User: The target is an ABM domain-containing protein from Bacteroidota.

Target sequence: MNAVKVEYTIKPEYRETNKKNIRRVMEALRLHPIAGMQYATFTDEQNPDTFIHINMARDEATMAKLNDVGEFQDFRKALKESHPLSPPKQTKLNLVDAGFKLS

Starting binder: MSRAERILELIRRIVEDGDREAAEELSDIFWDAALTGQAEKAARQLRALGEGADPEETFRRAWEDFTDPESLIRVLRQ

Predicted structure:
Amino acid sequence: MNAVKVEYTIKPEYRETNKKNIRRVMEALRLHPIAGMQYATFTDEQNPDTFIHINMARDEATMAKLNDVGEFQDFRKALKESHPLSPPKQTKLNLVDAGFKLS
Amino acid sequence: MSRAERILELIRRIVEDGDREAAEELSDIFWDAALTGQAEKAARQLRALGEGADPEETFRRAWEDFTDPESLIRVLRQ
């Protein structure tokens, strides 16, 4: 099991566009799932321009398949072009357990 | 050329020449790696090459701020 948390903060004027782009990514993943990968995105309740992506994948190769999804490529390109103040921060996670079935 | 060898070549061009085109490419590589959980893989590959300078420290400095080419040039040439 590979799990990562990706955090970044955007400019306020990009907030709604970033949400829209993320919804397109998640819609694409619901239609064409990547087997062994679970992916969700949140905003920080106290910092609404801070986005947190949680990705849990069977292995590194499974997680890397996200780079082949066209909607994800569009999201990443637009995010960099929005000139965020800092690069995304990645934190590797170790699973303790889950109250839902991991697939 | 392996991904790790490419990264080292881009870093050398940035450090030695301030090559903005190399910095743009490295920034793109690191953005993709960060968003897809690939940072540890890149670090392992650089460590395995075992070049004379400490490639892990060089990677760490670049990883500090790869937002755009100017940021990479700043952190790698300071």

Model: All structures and outcomes here are computed predictions, with no experimental check.

User: Does the F66M candidate retain less affinity than the starting binder?

Model: Yes, it is predicted to retain less. The binder's F66, in a loop, packs against target P87 and P88. With methionine, the model cannot place the binder reliably, perhaps because a flat ring suits these prolines better in this design.

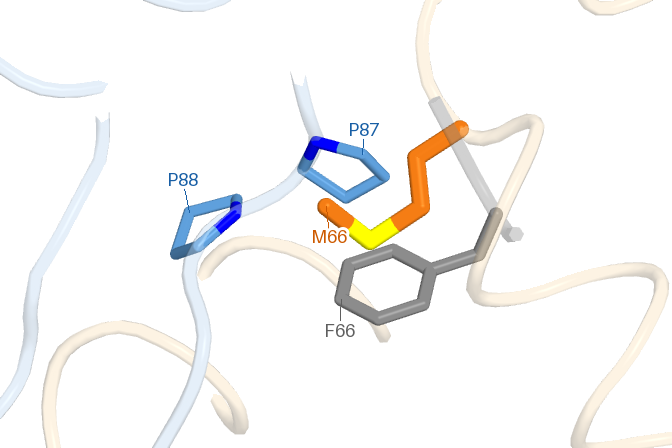
F66M near target P87 and P88, with the old side chain gray, the new one orange and target residues blue. The close-ups each come from a single predicted structure, whose polar contacts are dashed; the description keeps to bonds found in a majority of the models.

User: Does K41I/D65I improve binding?

Model: No, predicted binding gets worse. Binder position 41, in helix 3, grazes target E60 either way, while loop position 65 loses its faint touch on target P87. The binder gains contacts with target N67 and Q90, but its R44 loses a salt bridge to target E60 and its F66 leaves target P88. Those losses may outweigh the gains.

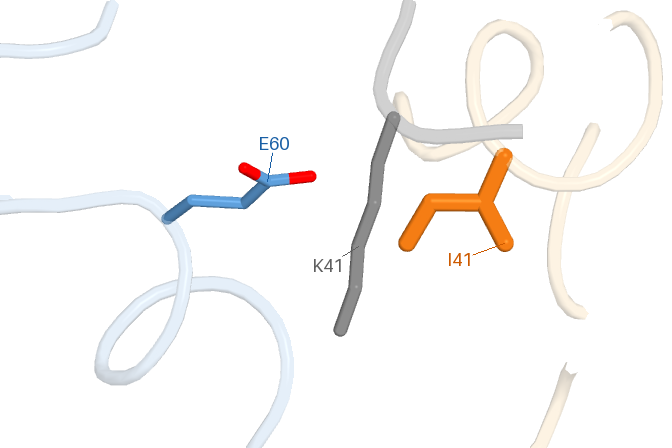
K41I beside target E60.

User: Would S27Q outcompete the starting binder?

Model: No, it would be expected to lose. The binder's S27, in helix 2, hydrogen-bonds to target K80. Glutamine can also form hydrogen bonds but is longer, and here it yields no dependable pose.

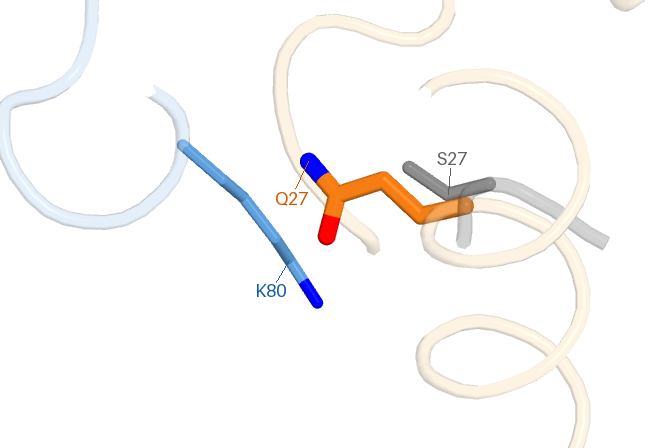
S27Q beside target K80.

User: Does D32T/F66Y retain less affinity?

Model: Yes, far less in the prediction. The binder's D32, in helix 2, forms a salt bridge with target R76 that neutral threonine cannot make. Tyrosine adds a hydroxyl to the ring lying against the target's prolines. No clear pose emerges, and either swap could be responsible.

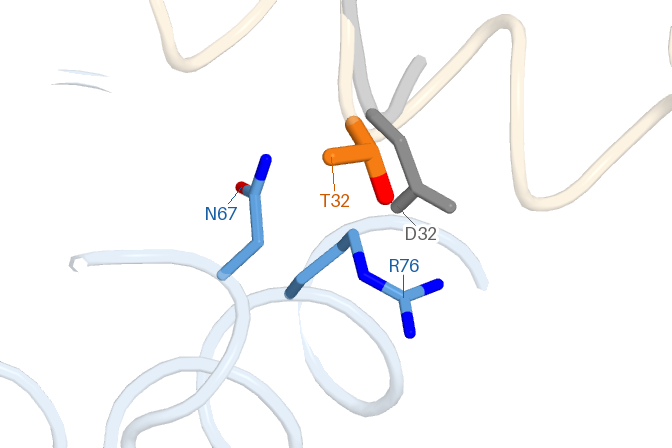
D32T with target N67 and R76.

User: Does E64I/T67V improve binding?

Model: No, modelled binding is much worse. The binder's E64, in helix 4, only brushes target P87, and its T67, in a loop, rests on target S86. Both swaps remove polar groups, but the resulting pose is too uncertain to show why that might hurt.

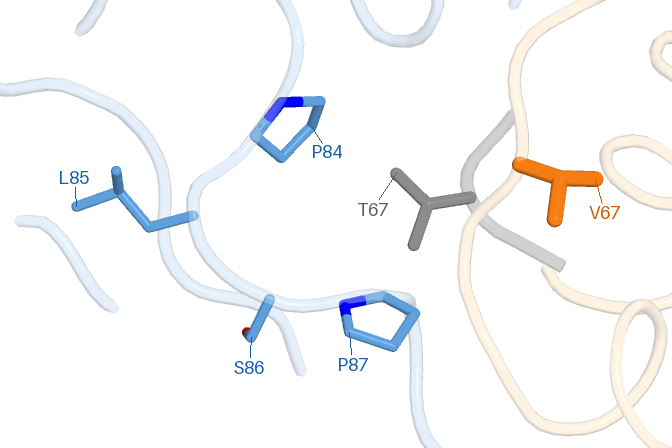
T67V beside target P84, L85, S86 and P87.

User: Would A33L/A34F outcompete the starting binder?

Model: No, the prediction has it losing. In the binder's helix 2, A33 grazes target Q90 and A34 packs against target P88. The candidate has no settled pose, possibly because the added bulk crowds the interface.

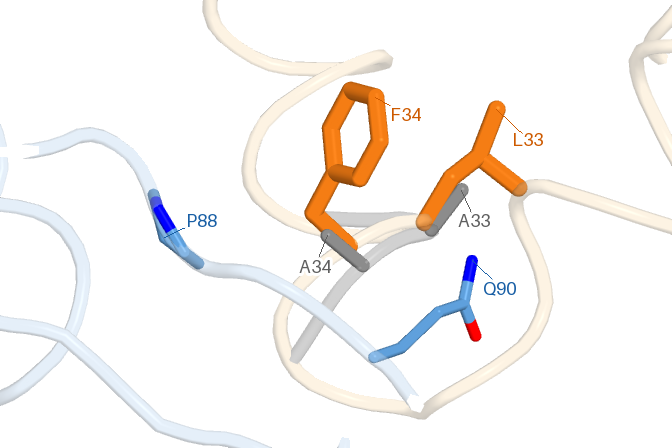
A34F and A33L with target P88 and Q90.

User: Does Q38H/D65Q retain less affinity?

Model: Yes, computed affinity falls. The binder's Q38, in a loop, lightly touches target E60, A64 and Q90, and its D65 skims target P87. The new pose is uncertain, and such faint contacts do little to explain the drop.

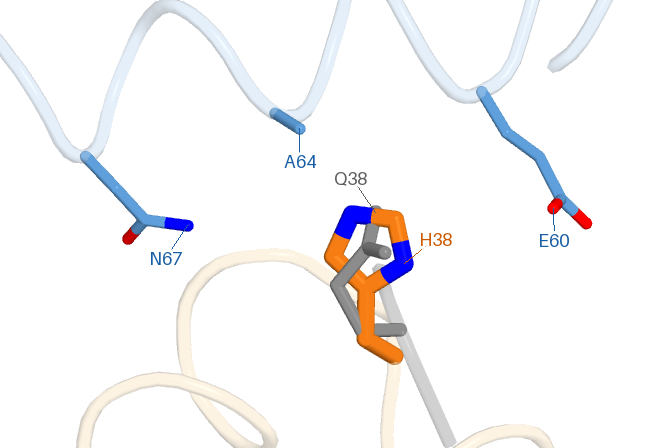
Q38H with target E60, A64 and N67.

User: Does A33L alone improve binding?

Model: Yes, predicted binding improves, making this the current lead. The contacts don't explain it: leucine still only grazes target Q90, and the binder's T36 loses its hydrogen bond to target N67. The result does suggest that A34F is the trouble in the earlier pair, with little room for a ring against target P88.

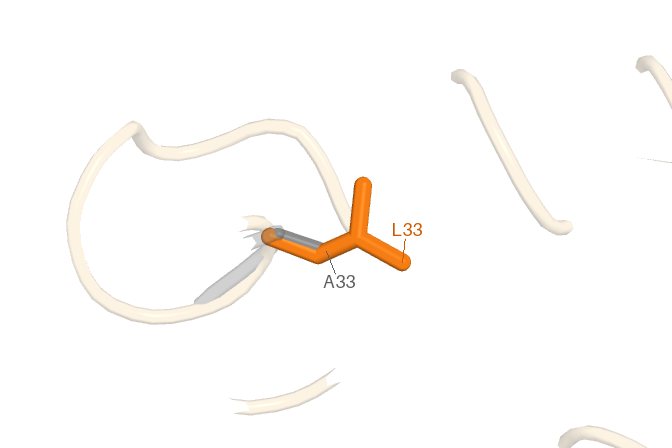
A33L, with no target residue close enough to be drawn.

User: Would E24D/A39P outcompete the current lead?

Model: Yes, it is expected to, and both swaps carry forward. In the binder's helix 2, the shorter D24 keeps the salt bridge to target K80. P39, in helix 3, still packs on target Q90 but loses alanine's backbone hydrogen bond, which the binder's G37 now supplies. Binder T36 regains its bond to target N67 and packs against target L66. These gains may outweigh the lost contacts of binder D28 with target R76 and binder R44 with target E60.

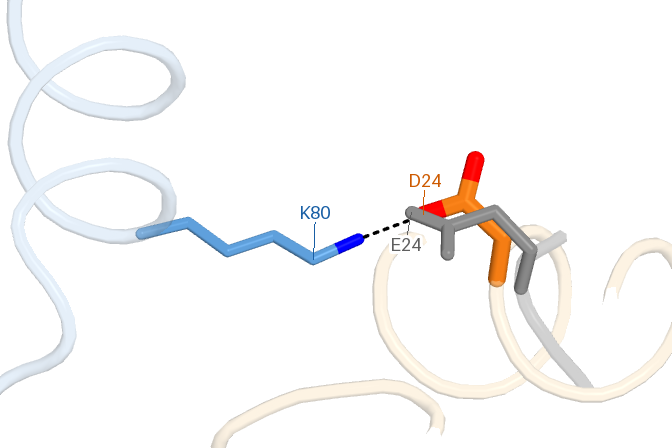
E24D beside target K80.

User: Does D24Y/W31I retain less affinity than the current lead?

Model: Yes, it is predicted to retain far less, with no reliable pose. Tyrosine removes the charge that pairs with target K80. Isoleucine replaces the broad ring of the binder's W31, in helix 2, which covers target L79, K80, P84 and P88. Either loss could matter.

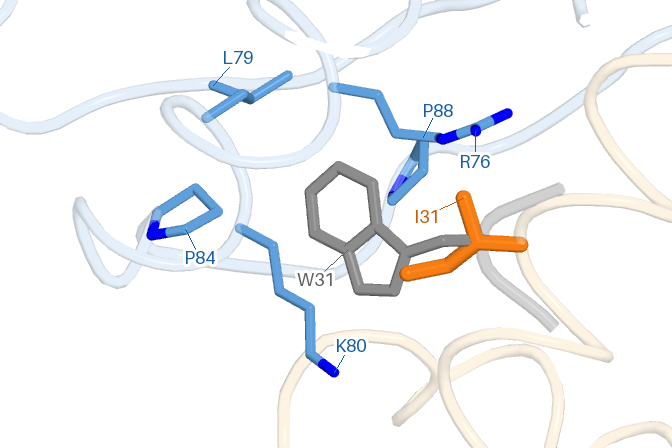
W31I laid onto the earlier design's pose, with target R76, L79, K80, P84 and P88.

User: Does W31I/L35F improve binding?

Model: Yes, modelled binding improves, and this becomes the current lead. The binder's L35, in helix 2, touches target F72, R76 and P88; F35 keeps those and reaches target V6, Y8, H53, F75 and L79, a largely hydrophobic pocket. The smaller I31 rests on target R76 and K80, and may leave room for that ring, though neither swap is tested alone. Binder T36 also gains target M63 and binder E64 pairs with target K89, while binder S27 loses its hydrogen bond.

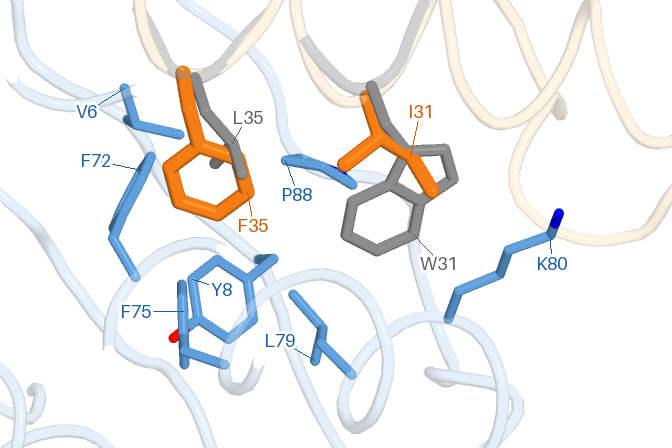
L35F and W31I with target V6, Y8, F72, F75, L79, K80 and P88.

User: Would F35K/T67H outcompete the current lead?

Model: No, it would be expected to lose heavily, and its placement is uncertain. Lysine in the binder would bring a charge into the hydrophobic pocket, near the target's positive R76. That is the likelier cause, but histidine also replaces the binder's T67, which now packs on target P84 and P87.

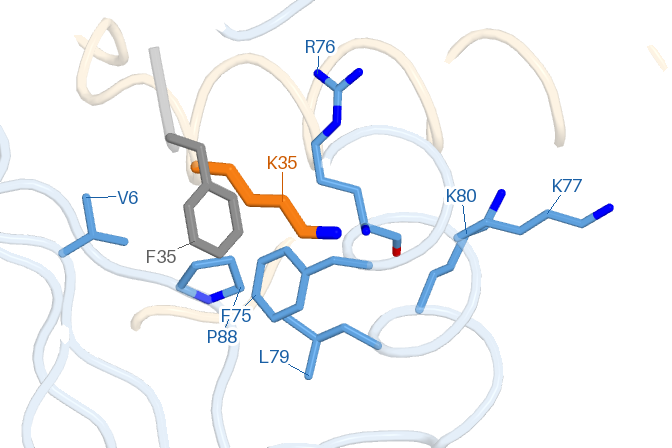
F35K laid onto the earlier design's pose, with target V6, F75, R76, L79 and P88 among the residues drawn.

User: Does I31E/G37S retain less affinity?

Model: Yes, computed affinity drops sharply, with no convincing pose. Glutamate might seem suited to target R76 and K80, but the binder's I31 probably relies on their nonpolar stems. Serine could also strain the binder loop where G37 hydrogen-bonds to target Q90.

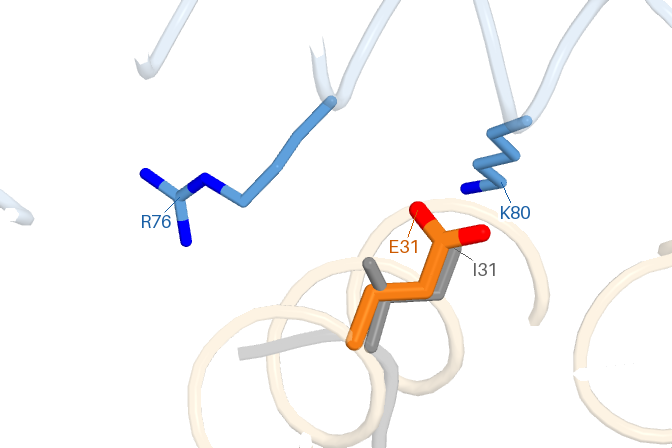
I31E with target R76 and K80.

User: Does Q38L/D65A improve binding?

Model: No, predicted binding is far worse. The binder's Q38 now hydrogen-bonds to target E60; leucine keeps the packing but not the bond, plausibly a poor trade beside a charged residue. Binder A65 also loses the slight contact with target P87, and the salt bridge to target K89 disappears, so the cause isn't isolated.

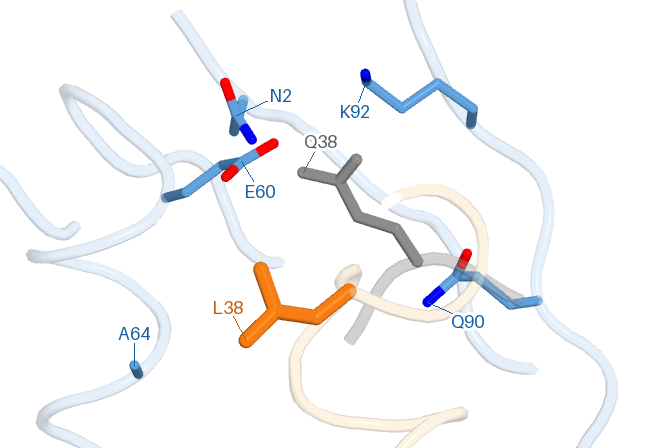
Q38L with target N2, E60, A64, Q90 and K92.

User: Would K41R/F66M outcompete the current lead?

Model: Plausibly not; they look evenly matched in the prediction, so the lead stays. The binder's K41 now forms a salt bridge with target E60, which arginine preserves. Methionine keeps the packing on target P87 and P88, though the bridge to target K89 goes. Since F66M alone fares worse in the starting binder, its cost seems to depend on context.

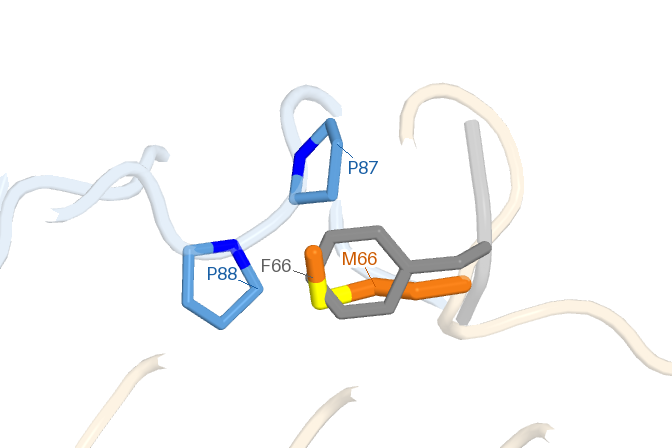
F66M with target P87 and P88.

User: Does I31K/D65F retain less affinity?

Model: Yes, far less is predicted, and no stable placement emerges. Lysine at binder position 31 would face the like charges of target R76 and K80. Phenylalanine at binder position 65, which only skims target P87, may contribute too.

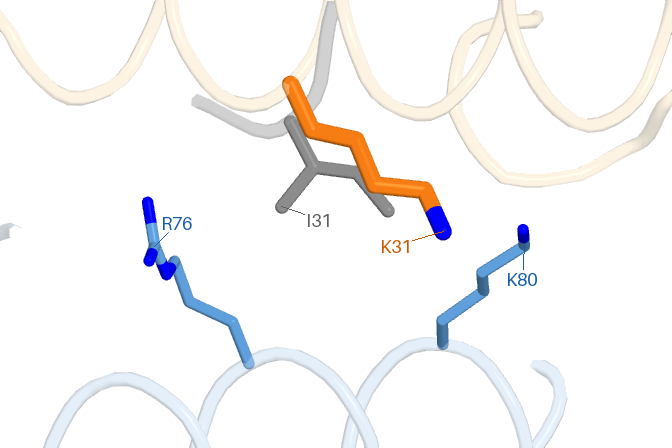
I31K laid onto the earlier design's pose, with target R76 and K80.

User: Does G18A/S27Q improve binding?

Model: Yes, modelled binding improves, and both swaps are kept. The binder's S27 by now only grazes target K80, whereas Q27 packs against it. Unlike in the starting binder, glutamine has no serine hydrogen bond to displace, which may explain the reversal. Binder A18, in a loop, makes no lasting target contact but could help indirectly. The gain comes despite lost contacts between binder E64 and target K89, and between binder T67 and target P84 and P87.

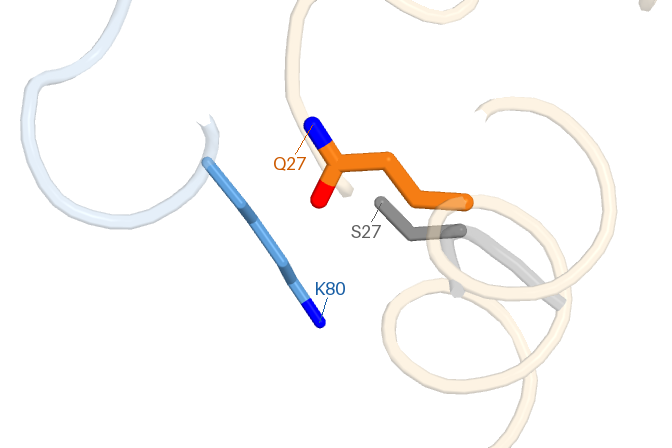
S27Q beside target K80.

User: Which design is best overall?

Model: The one carrying G18A/E24D/S27Q/W31I/A33L/L35F/A39P. It has a confidently modelled interface and is predicted to bind far better than the starting binder.

Final binder: MSRAERILELIRRIVEDADREAADELQDIFIDLAFTGQPEKAARQLRALGEGADPEETFRRAWEDFTDPESLIRVLRQ

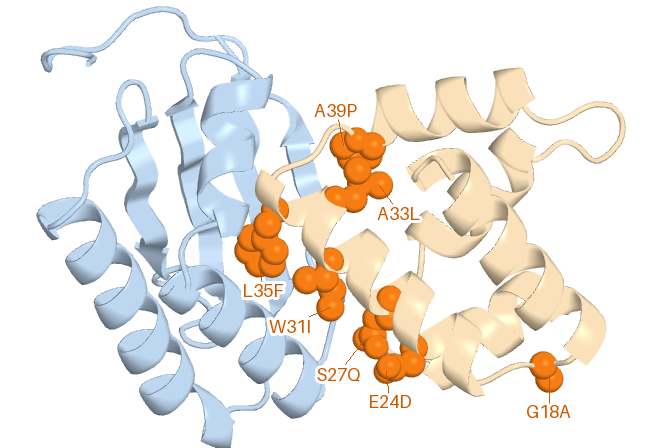
The whole final complex, with the target pale blue, the binder pale orange and side chains that differ from the start as orange spheres.

User: What does this target want from a binder?

Model: The predictions favor an interface built on the binder's helix 2. At its center, an aromatic F35 fills the pocket around target V6, Y8, F72, F75 and L79, flanked by a compact nonpolar I31 and a small A34. Acidic binder residues meet the target's positive edge: D24 and D28 pair with target K80, which binder Q27 also packs against, and D32 pairs with target R76.

Further along the binder, T36 hydrogen-bonds to target N67 and the G37 backbone to target Q90. A polar Q38 bonds to target N2 and K92, and a positive residue at binder position 41 meets target E60. A hydrophobic residue at binder position 66 covers target P87 and P88.

The predictions disfavor candidates with a charge at binder position 31 or 35, bulk at 34, no acid at 24 or 32, a nonpolar 38, or a replacement for G37 or D65. These warnings come from paired swaps, so each remains an inference.